# Side chains at the interface: a minibinder for a streptococcal glyoxalase

A loop proline, met by a valine, a tyrosine and a tryptophan from the binder, was the landmark of this site on a glyoxalase from Streptococcus. The starting design, an 87-residue minibinder, laid its strands against that loop and the neighbouring target strands.

Target sequence: MMNNEFKIMLYVKDVDAEKAFWQQLGFIIENEQEVLGYPTFDMRVSEQSNCSFTVYSLSFIERYSPSIATNQPNLLFTSSDIETIYQKVKKITNQVSDLNPLPFKNFNFQSPSGHFYTIRES

Starting design: GVKLLYKEKLKDGTILRVYRSDKGNYYFKFEAPKDELVIRLERNGKIFIYYSINGNWSWINPEQVKSPLIKARLKKAFKVLKEVKSR

Backbone model:
Amino acid sequence: MMNNEFKIMLYVKDVDAEKAFWQQLGFIIENEQEVLGYPTFDMRVSEQSNCSFTVYSLSFIERYSPSIATNQPNLLFTSSDIETIYQKVKKITNQVSDLNPLPFKNFNFQSPSGHFYTIRES
Amino acid sequence: GVKLLYKEKLKDGTILRVYRSDKGNYYFKFEAPKDELVIRLERNGKIFIYYSINGNWSWINPEQVKSPLIKARLKKAFKVLKEVKSR
């Protein structure tokens, strides 16, 4: 019997830059700590989310678990007000696509890690 | 808005539609009874891929595409793009 909460692990080169990015986007930052001298933090979309992300240093993963260092989930977030979140992301980074009408309203952006993320209309 | 530029019924019954947006992006919509694929080609050459089975959409990193079906549709999209641009 599994609980309702789960985690997704992300591996990034610059944990502090990643934290600043997601915090500016409105993610809740939690559990800031170090693991063997490497910074890490948790984040979630909102207090109501059953999913949290643990963001690890890529250097930590490369040293201690190198076989998983290239793992990257393809994440699709949703928003009931995609135009507002689109303008918010554009203020934070220039690594953002146009707001696209197909297959639904959506856009893609890169975090400081260089990984792509997608937000679609709900 | 988007403008429809091209429509073709493929041999397997899939309908391909090609659109161009005001911003100059191209969209290739492959619509079949069991699945749907949308490829966006941006002005800068970047590609974004969205795939659906039974209305359940996901996006696919183009660098990680392994499906022969999606690869064939990508090839077809670029062939048609060349034709559409030559008009």

All complex structures were predicted, and all effects on binding were computed from them rather than measured. Each design was made from, and compared with, the baseline, meaning the best design up to that point.

## Design 1: V38M

Binder V38, on strand 4, rested against the landmark proline, target P103. With methionine there, predicted binding was essentially unchanged, and the baseline kept valine. M38 still touched P103, while binder W59 lost its packing against target T118. The longer side chain apparently found nothing more to grip.

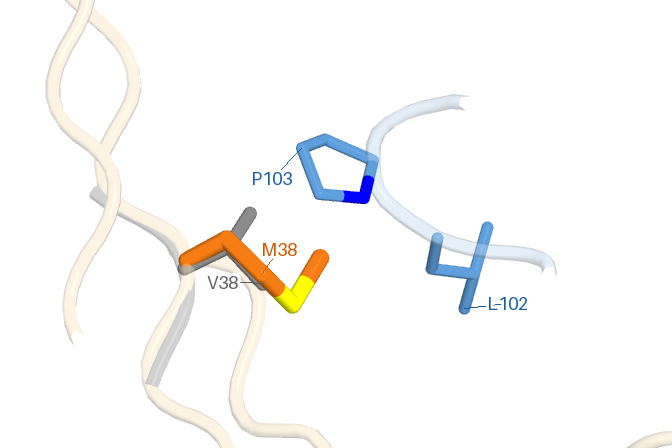
V38M beside target L102 and P103, with the old side chain in gray, the new one in orange and target residues in blue. These views use one predicted model apiece and draw its polar contacts as dashes; the text goes by what most predictions agree on, which may be fewer bonds.

## Design 2: Y27L, Y50S, W59N

Binder Y27 (strand 3) lay along target N100, P101 and L102. Y50 (strand 5) covered target P103, F104, N106 and T118, and W59 (strand 6) met target N74, F116 and T118. All three also made hydrogen bonds. Predicted binding became far weaker, and the binder could not be placed reliably. Losing so much aromatic surface was the likely cause, though no single mutation could be blamed.

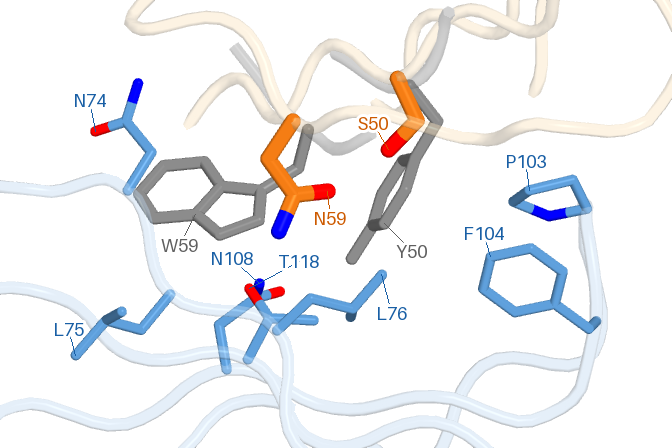
W59N and Y50S overlaid on the baseline pose, near target N74, P103, F104 and T118.

## Design 3: F48Y

On binder strand 5, F48 sat against target N108 and F116. Adding a hydroxyl made predicted binding much weaker. No dependable complex emerged, perhaps because the hydroxyl lacked room or a hydrogen-bond partner.

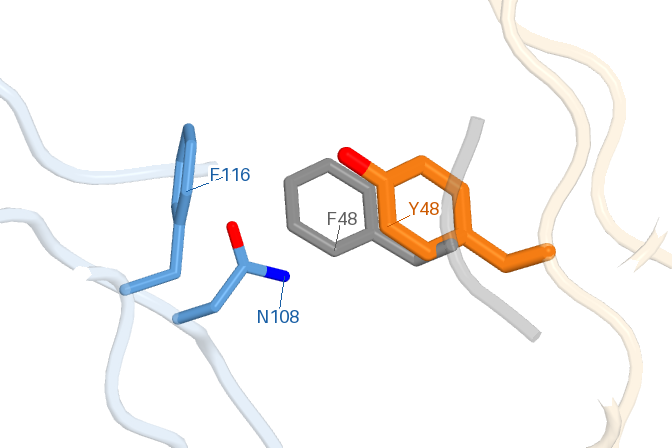
F48Y with target N108 and F116.

## Design 4: N25S, E42N, Q64T

Binder N25 (strand 3) hydrogen-bonded to target D98, while E42 (strand 4) and Q64 (a loop) only grazed target S97 and N74, respectively. The combination gave far weaker predicted binding and an uncertain placement. Serine may have been too short to reach D98, but its effect was not isolated.

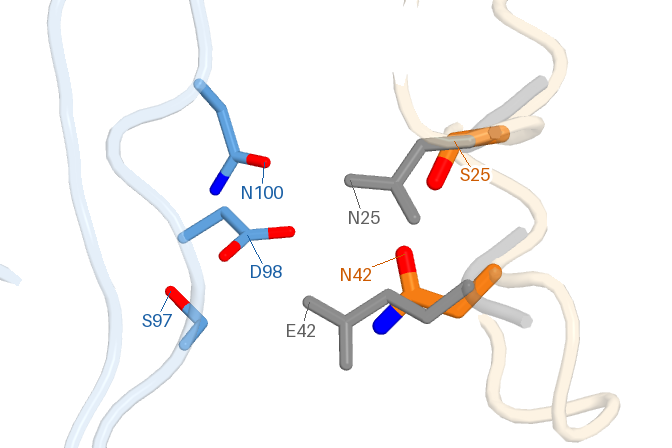
N25S and E42N near target S97, D98 and N100.

## Design 5: F48L

Leucine replaced the binder ring that lay against target N108 and F116. Predicted binding weakened sharply, leaving no trustworthy pose. Leucine is hydrophobic but branched and smaller, so this result and F48Y together suggested a need for a flat, unsubstituted ring.

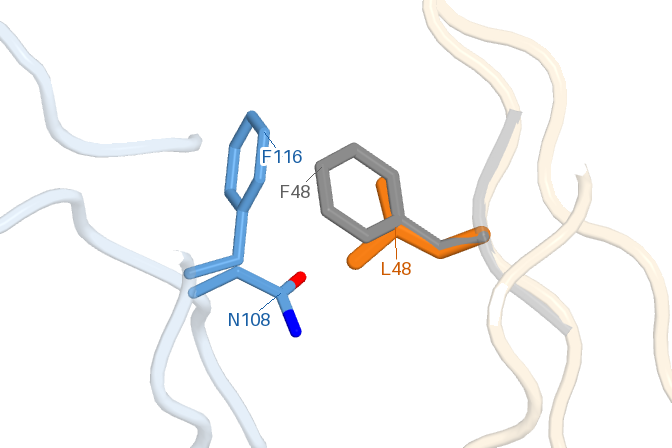
F48L overlaid on the baseline pose, beside target N108 and F116.

## Design 6: K23Q, Y27F, F48R

The binder's loop residue K23 leaned on target D98, Y27 hydrogen-bonded to target N100, and F48 contacted target N108 and F116. This design was predicted to bind far more weakly, and its position was unresolved. Given the other substitutions at 48, a charged arginine there was a plausible cause, although the accompanying mutations could have contributed.

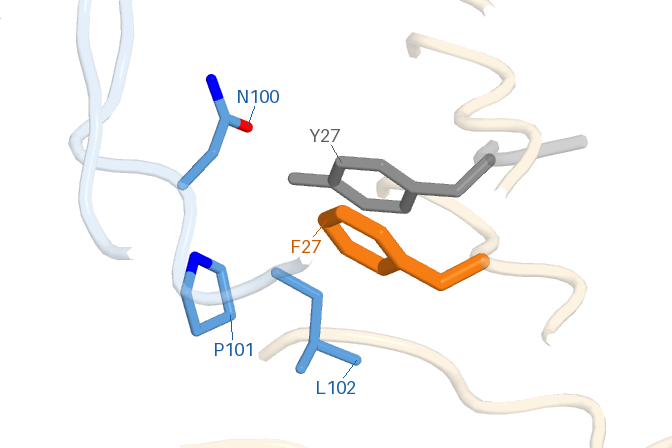
Y27F with target N100, P101 and L102.

## Design 7: R40E, R43K, I60S

From binder strand 4, R40 lay against target N100 and hydrogen-bonded to N106 and N108. Binder R43, in a loop, formed a salt bridge with target D98, and I60 (strand 6) brushed target N74. Much weaker predicted binding followed, without a reliable complex. Glutamate reverses arginine's charge and lacks its hydrogen-bond donors, which may explain part of the loss.

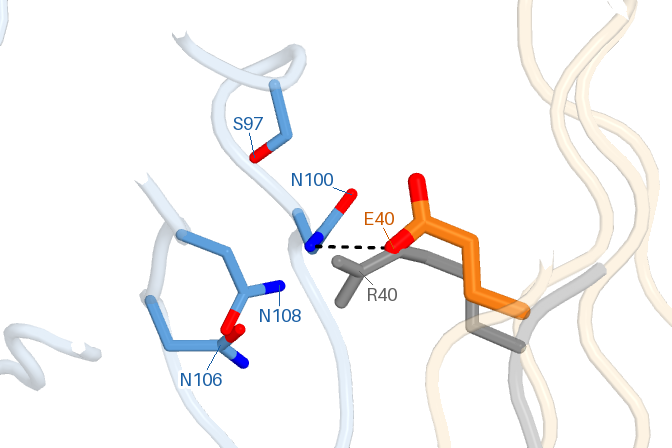
R40E among target S97, N100, N106 and N108.

## Design 8: Y19W, K23M, R40A

Binder Y19 (strand 2) touched target L102, K23 touched target D98, and R40 reached target N100, N106 and N108. Predicted binding was far weaker, and no clear docking arrangement appeared. Alanine could not supply arginine's hydrogen bonds, but the bulkier tryptophan or the lost lysine might also have mattered.

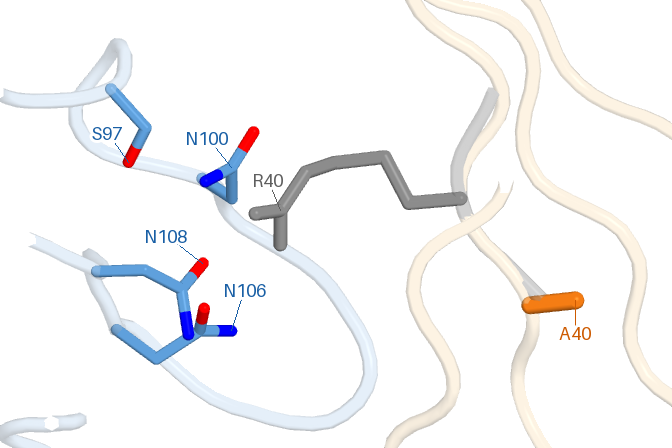
R40A overlaid on the baseline pose, near target N100, N106 and N108.

## Design 9: R40H, E42D, R43P

In this stretch of the binder, R40 bonded to target N106 and N108, E42 skimmed target S97, and R43 paired with target D98. The mutations greatly weakened predicted binding and left the pose in doubt. Histidine's shorter reach and proline's inability to form a salt bridge were possible reasons.

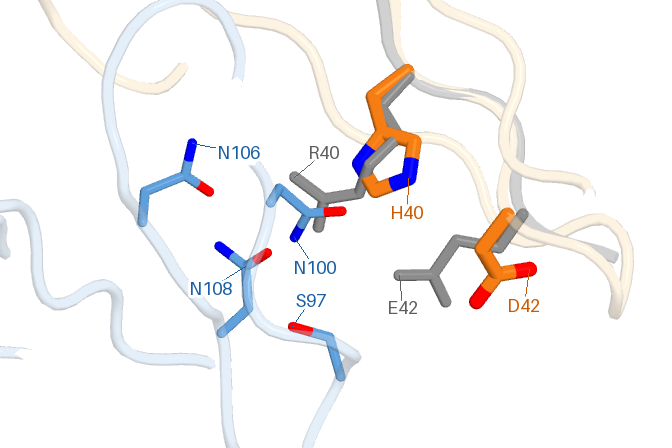
R40H and E42D overlaid on the baseline pose, near target S97, N100, N106 and N108.

## Design 10: I60F

Binder I60, on strand 6, made only glancing contact with target N74. Phenylalanine made predicted binding far stronger, and this design became the baseline. F60 itself still hardly touched N74, but binder W59 gained packing against target L75, and binder Q64 gained a hydrogen bond to N74. The ring probably acted indirectly, by settling nearby binder residues against the target.

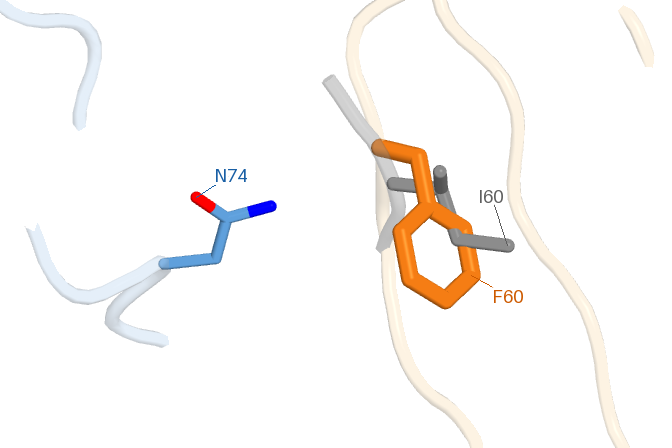
I60F beside target N74.

## Design 11: K23Q, Y27Q, E42Q

These binder residues all faced one target loop: K23 at D98, Y27 along N100 to L102, and E42 marginally at S97. With glutamine at each, predicted binding was much weaker than for the I60F baseline. The complex could not be modelled with confidence. A flexible amide may have been a poor substitute for the Y27 ring.

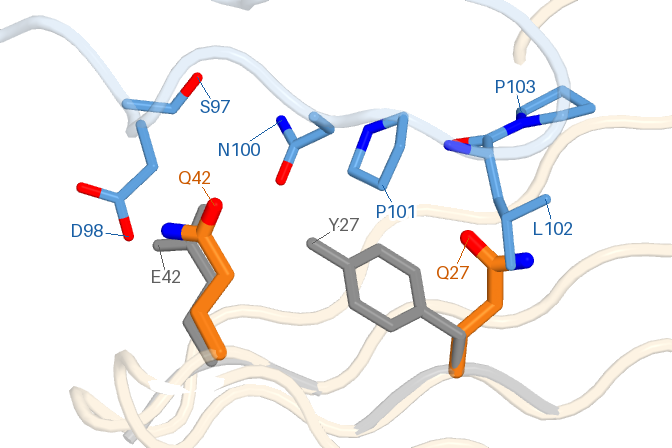
Y27Q and E42Q overlaid on the baseline pose, near target S97, D98 and N100 to P103.

## Design 12: V38I, F48T, F60H

In the baseline, binder V38 touched target L102 and P103, F48 met target N108 and F116, and F60 grazed target N74. The result was far weaker predicted binding, with no settled pose. Removing the ring at 48 fitted the earlier losses there, though histidine might also have undone the benefit of F60.

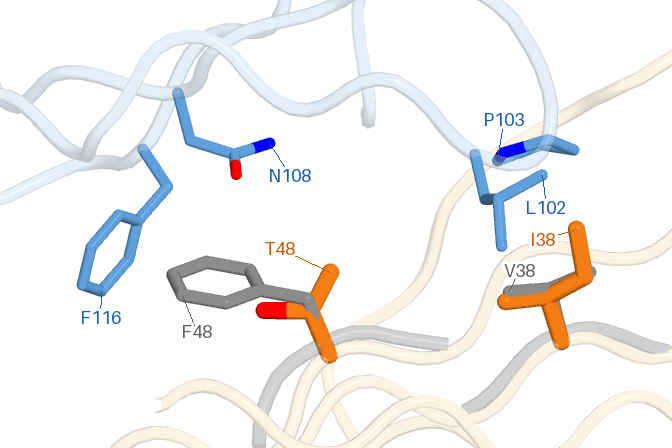
V38I and F48T overlaid on the baseline pose, near target L102, P103, N108 and F116.

## Design 13: Y50N, W57F, W59S

Binder Y50 and W57 (strand 6) shared target P103 and F104, with Y50 also reaching N106, N108 and T118. Binder W59 spanned target N74, L75, L76, F116 and T118. Predicted binding came out much weaker.

Binder N50 retained only P103. S59 kept T118 and a backbone hydrogen bond to N74, and added a bond to N108. F57 extended to target L76, N106 and R120. Elsewhere, binder R40 gained a hydrogen bond to target N100, while Q64 lost its bond to N74. The new contacts apparently could not repay the lost aromatic packing.

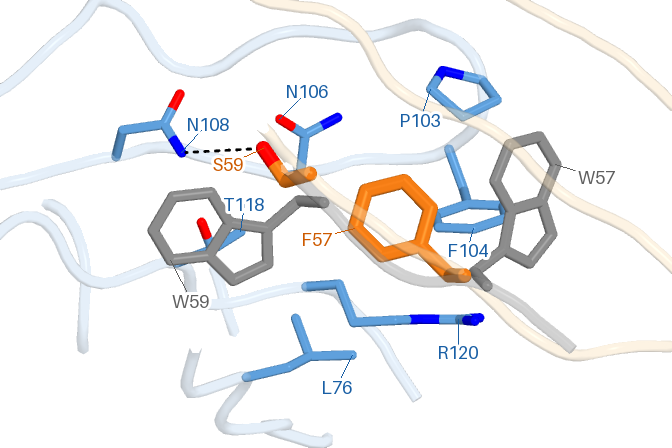
W59S and W57F with target L76, P103, F104, N108, T118 and R120.

## Design 14: E42G, K46A, Q64R

Binder E42 lightly touched target S97, K46 (strand 5) skirted target Q95, Q110 and F116, and Q64 hydrogen-bonded to target N74. Predicted binding was weaker. G42 and A46 made no lasting contact, and R64 merely brushed target Q72. Binder W59 gained target Y117, but V38 lost target L102, and R40 lost its packing against target N100 and its bond to N106. The lost hydrogen bonds probably contributed.

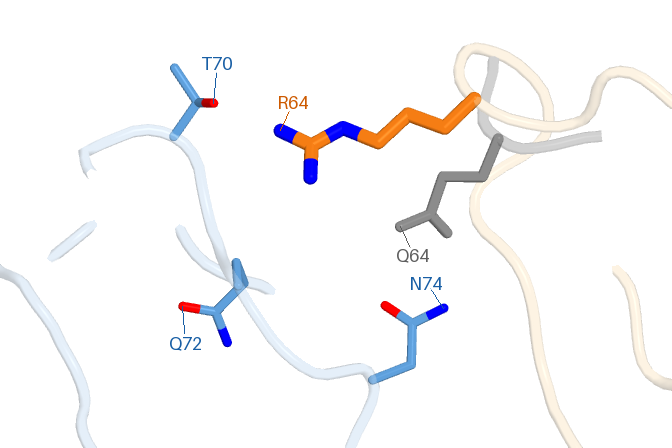
Q64R near target T70, Q72 and N74.

## Design 15: W59F

Binder W59 nestled among target N74, L75, L76, F116 and T118, with hydrogen bonds to N74, T118 and the L75 backbone. This single mutation left predicted binding far weaker. F59 touched only T118, and binder V38 lost target L102. Aromatic character alone seemed insufficient, since phenylalanine lacks both the breadth of tryptophan and its ring NH donor.

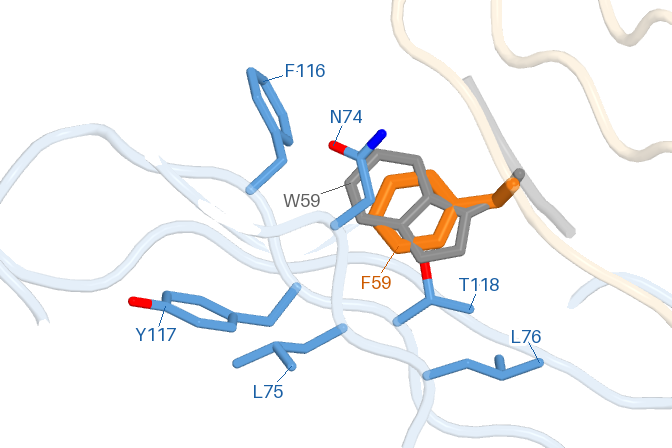
W59F among target N74, L75, L76, F116 and T118.

## Design 16: S58E, W59E, E83I

Binder S58 (strand 6) and E83 (helix 1) had no consistent target partner, whereas W59 bridged target N74 to L76, F116 and T118. Binding was predicted to be much weaker, and no credible placement was found. Putting a carboxylate in the tryptophan's place was the likeliest cause, although it was not tested alone.

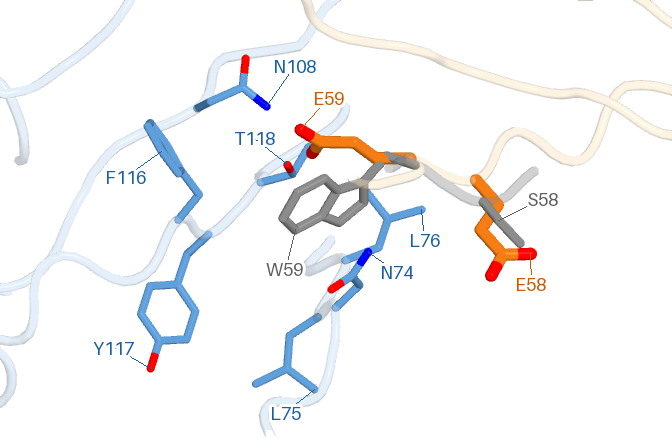
W59E and S58E overlaid on the baseline pose, near target N74, L75, L76, F116 and T118.

## Design 17: K23E, K46R, Y50F

Binder K23 rested on target D98, and K46 made faint contact with target Q95, Q110 and F116. Y50 covered target P103, F104, N106 and T118 and hydrogen-bonded to N106 and N108. Predicted binding grew stronger, and all three mutations joined I60F in the baseline.

E23 still touched D98, R46 now lay against F116, and F50 kept the ring's packing without the hydrogen bonds. Arginine's flat guanidinium group suits aromatic faces, and the tyrosine hydroxyl appeared dispensable here, but the gain could not be assigned to one mutation.

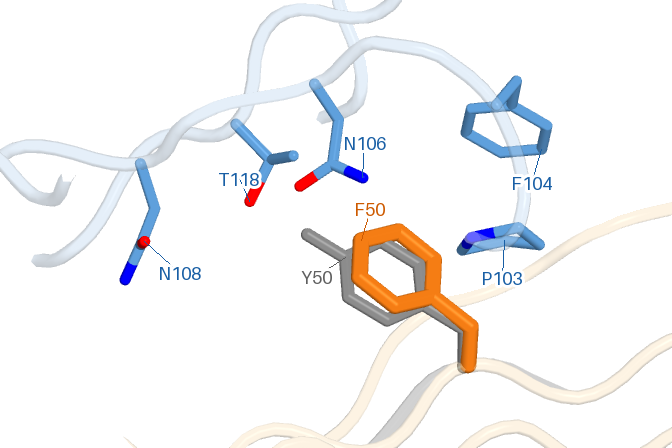
Y50F with target P103, F104, N106, N108 and T118.

## Design 18: Q64K

The binder's loop residue Q64 hydrogen-bonded to target N74. Lysine gave weaker predicted binding. K64 only grazed target Q72 and N74, although binder W59 gained contact with target Y117. As with R64, a long cation seemed unable to replace the amide's hydrogen bond.

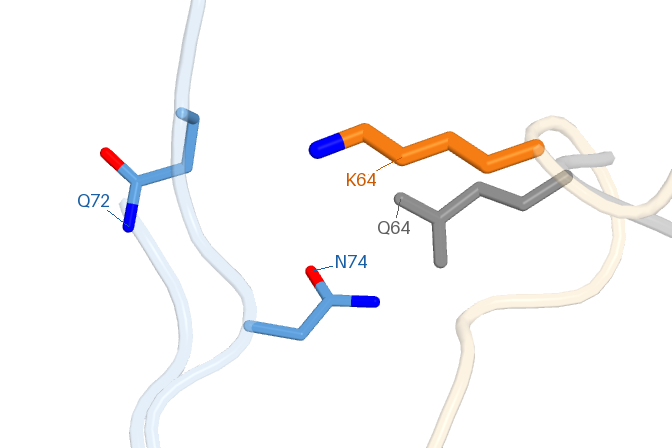
Q64K near target Q72 and N74.

## Design 19: Y27L, R46Y, F50Y

Binder Y27 lined target N100 to L102 and hydrogen-bonded to N100, R46 lay on target F116, and F50 covered target P103, F104, N106 and T118. Predicted binding turned far weaker. L27 kept only L102, whereas Y46 still met F116 and Y50 regained its bonds to target N106 and N108. The contacts pointed to Y27L as the main cost, without isolating it.

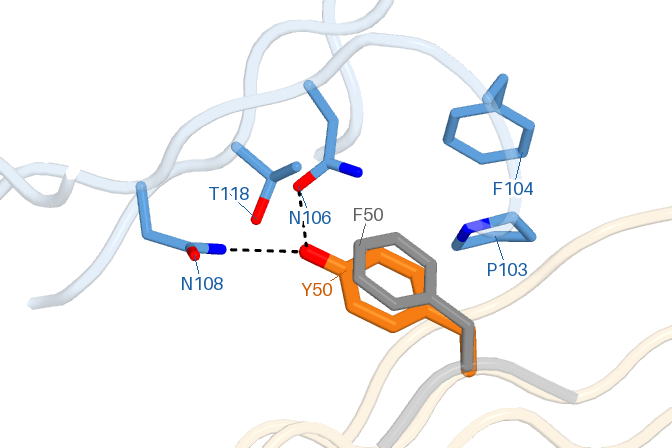
F50Y with target P103, F104, N106, N108 and T118.

## The best design and what the target favored

Design 17 was the best overall. It carried K23E, K46R, Y50F and I60F, and its predicted binding was far stronger than the starting design's, with a confidently modelled interface.

Final design: GVKLLYKEKLKDGTILRVYRSDEGNYYFKFEAPKDELVIRLERNGRIFIFYSINGNWSWFNPEQVKSPLIKARLKKAFKVLKEVKSR

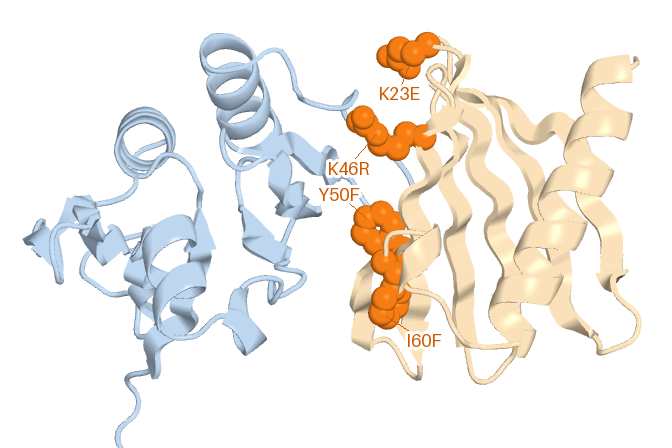
The final complex, with the target in pale blue, the binder in pale orange and side chains that differ from the start as orange spheres.

The predictions favored an aromatic core with closely matched shapes. Single mutations gave the clearest evidence, supporting binder phenylalanine at 48 against target N108 and F116, and tryptophan at 59 between the target's N74 to L76 segment and its F116 and T118. Phenylalanine was also favored at binder 60, despite scarcely touching the target.

Along the target loop from N100 to F104, the favored binder offered tyrosine at 27, a phenyl ring at 50 and a hydrophobic residue at 38, where valine and methionine fared alike. Binder Y19 and W57 added packing. Apart from position 38, these preferences rested on combined mutations and were less certain.

Around this core, the predictions favored polar groups that reached their partners, most clearly binder Q64 with target N74. The best design also had binder R40 at target N106 and N108, binder N25 and R43 at target D98, and binder R46 against target F116, though none of these was varied alone.

The changes to avoid, by these predictions, were replacing F48 or W59 even with similar residues, removing the rings at 27 or 50, giving up R40, and putting a positive charge at 64.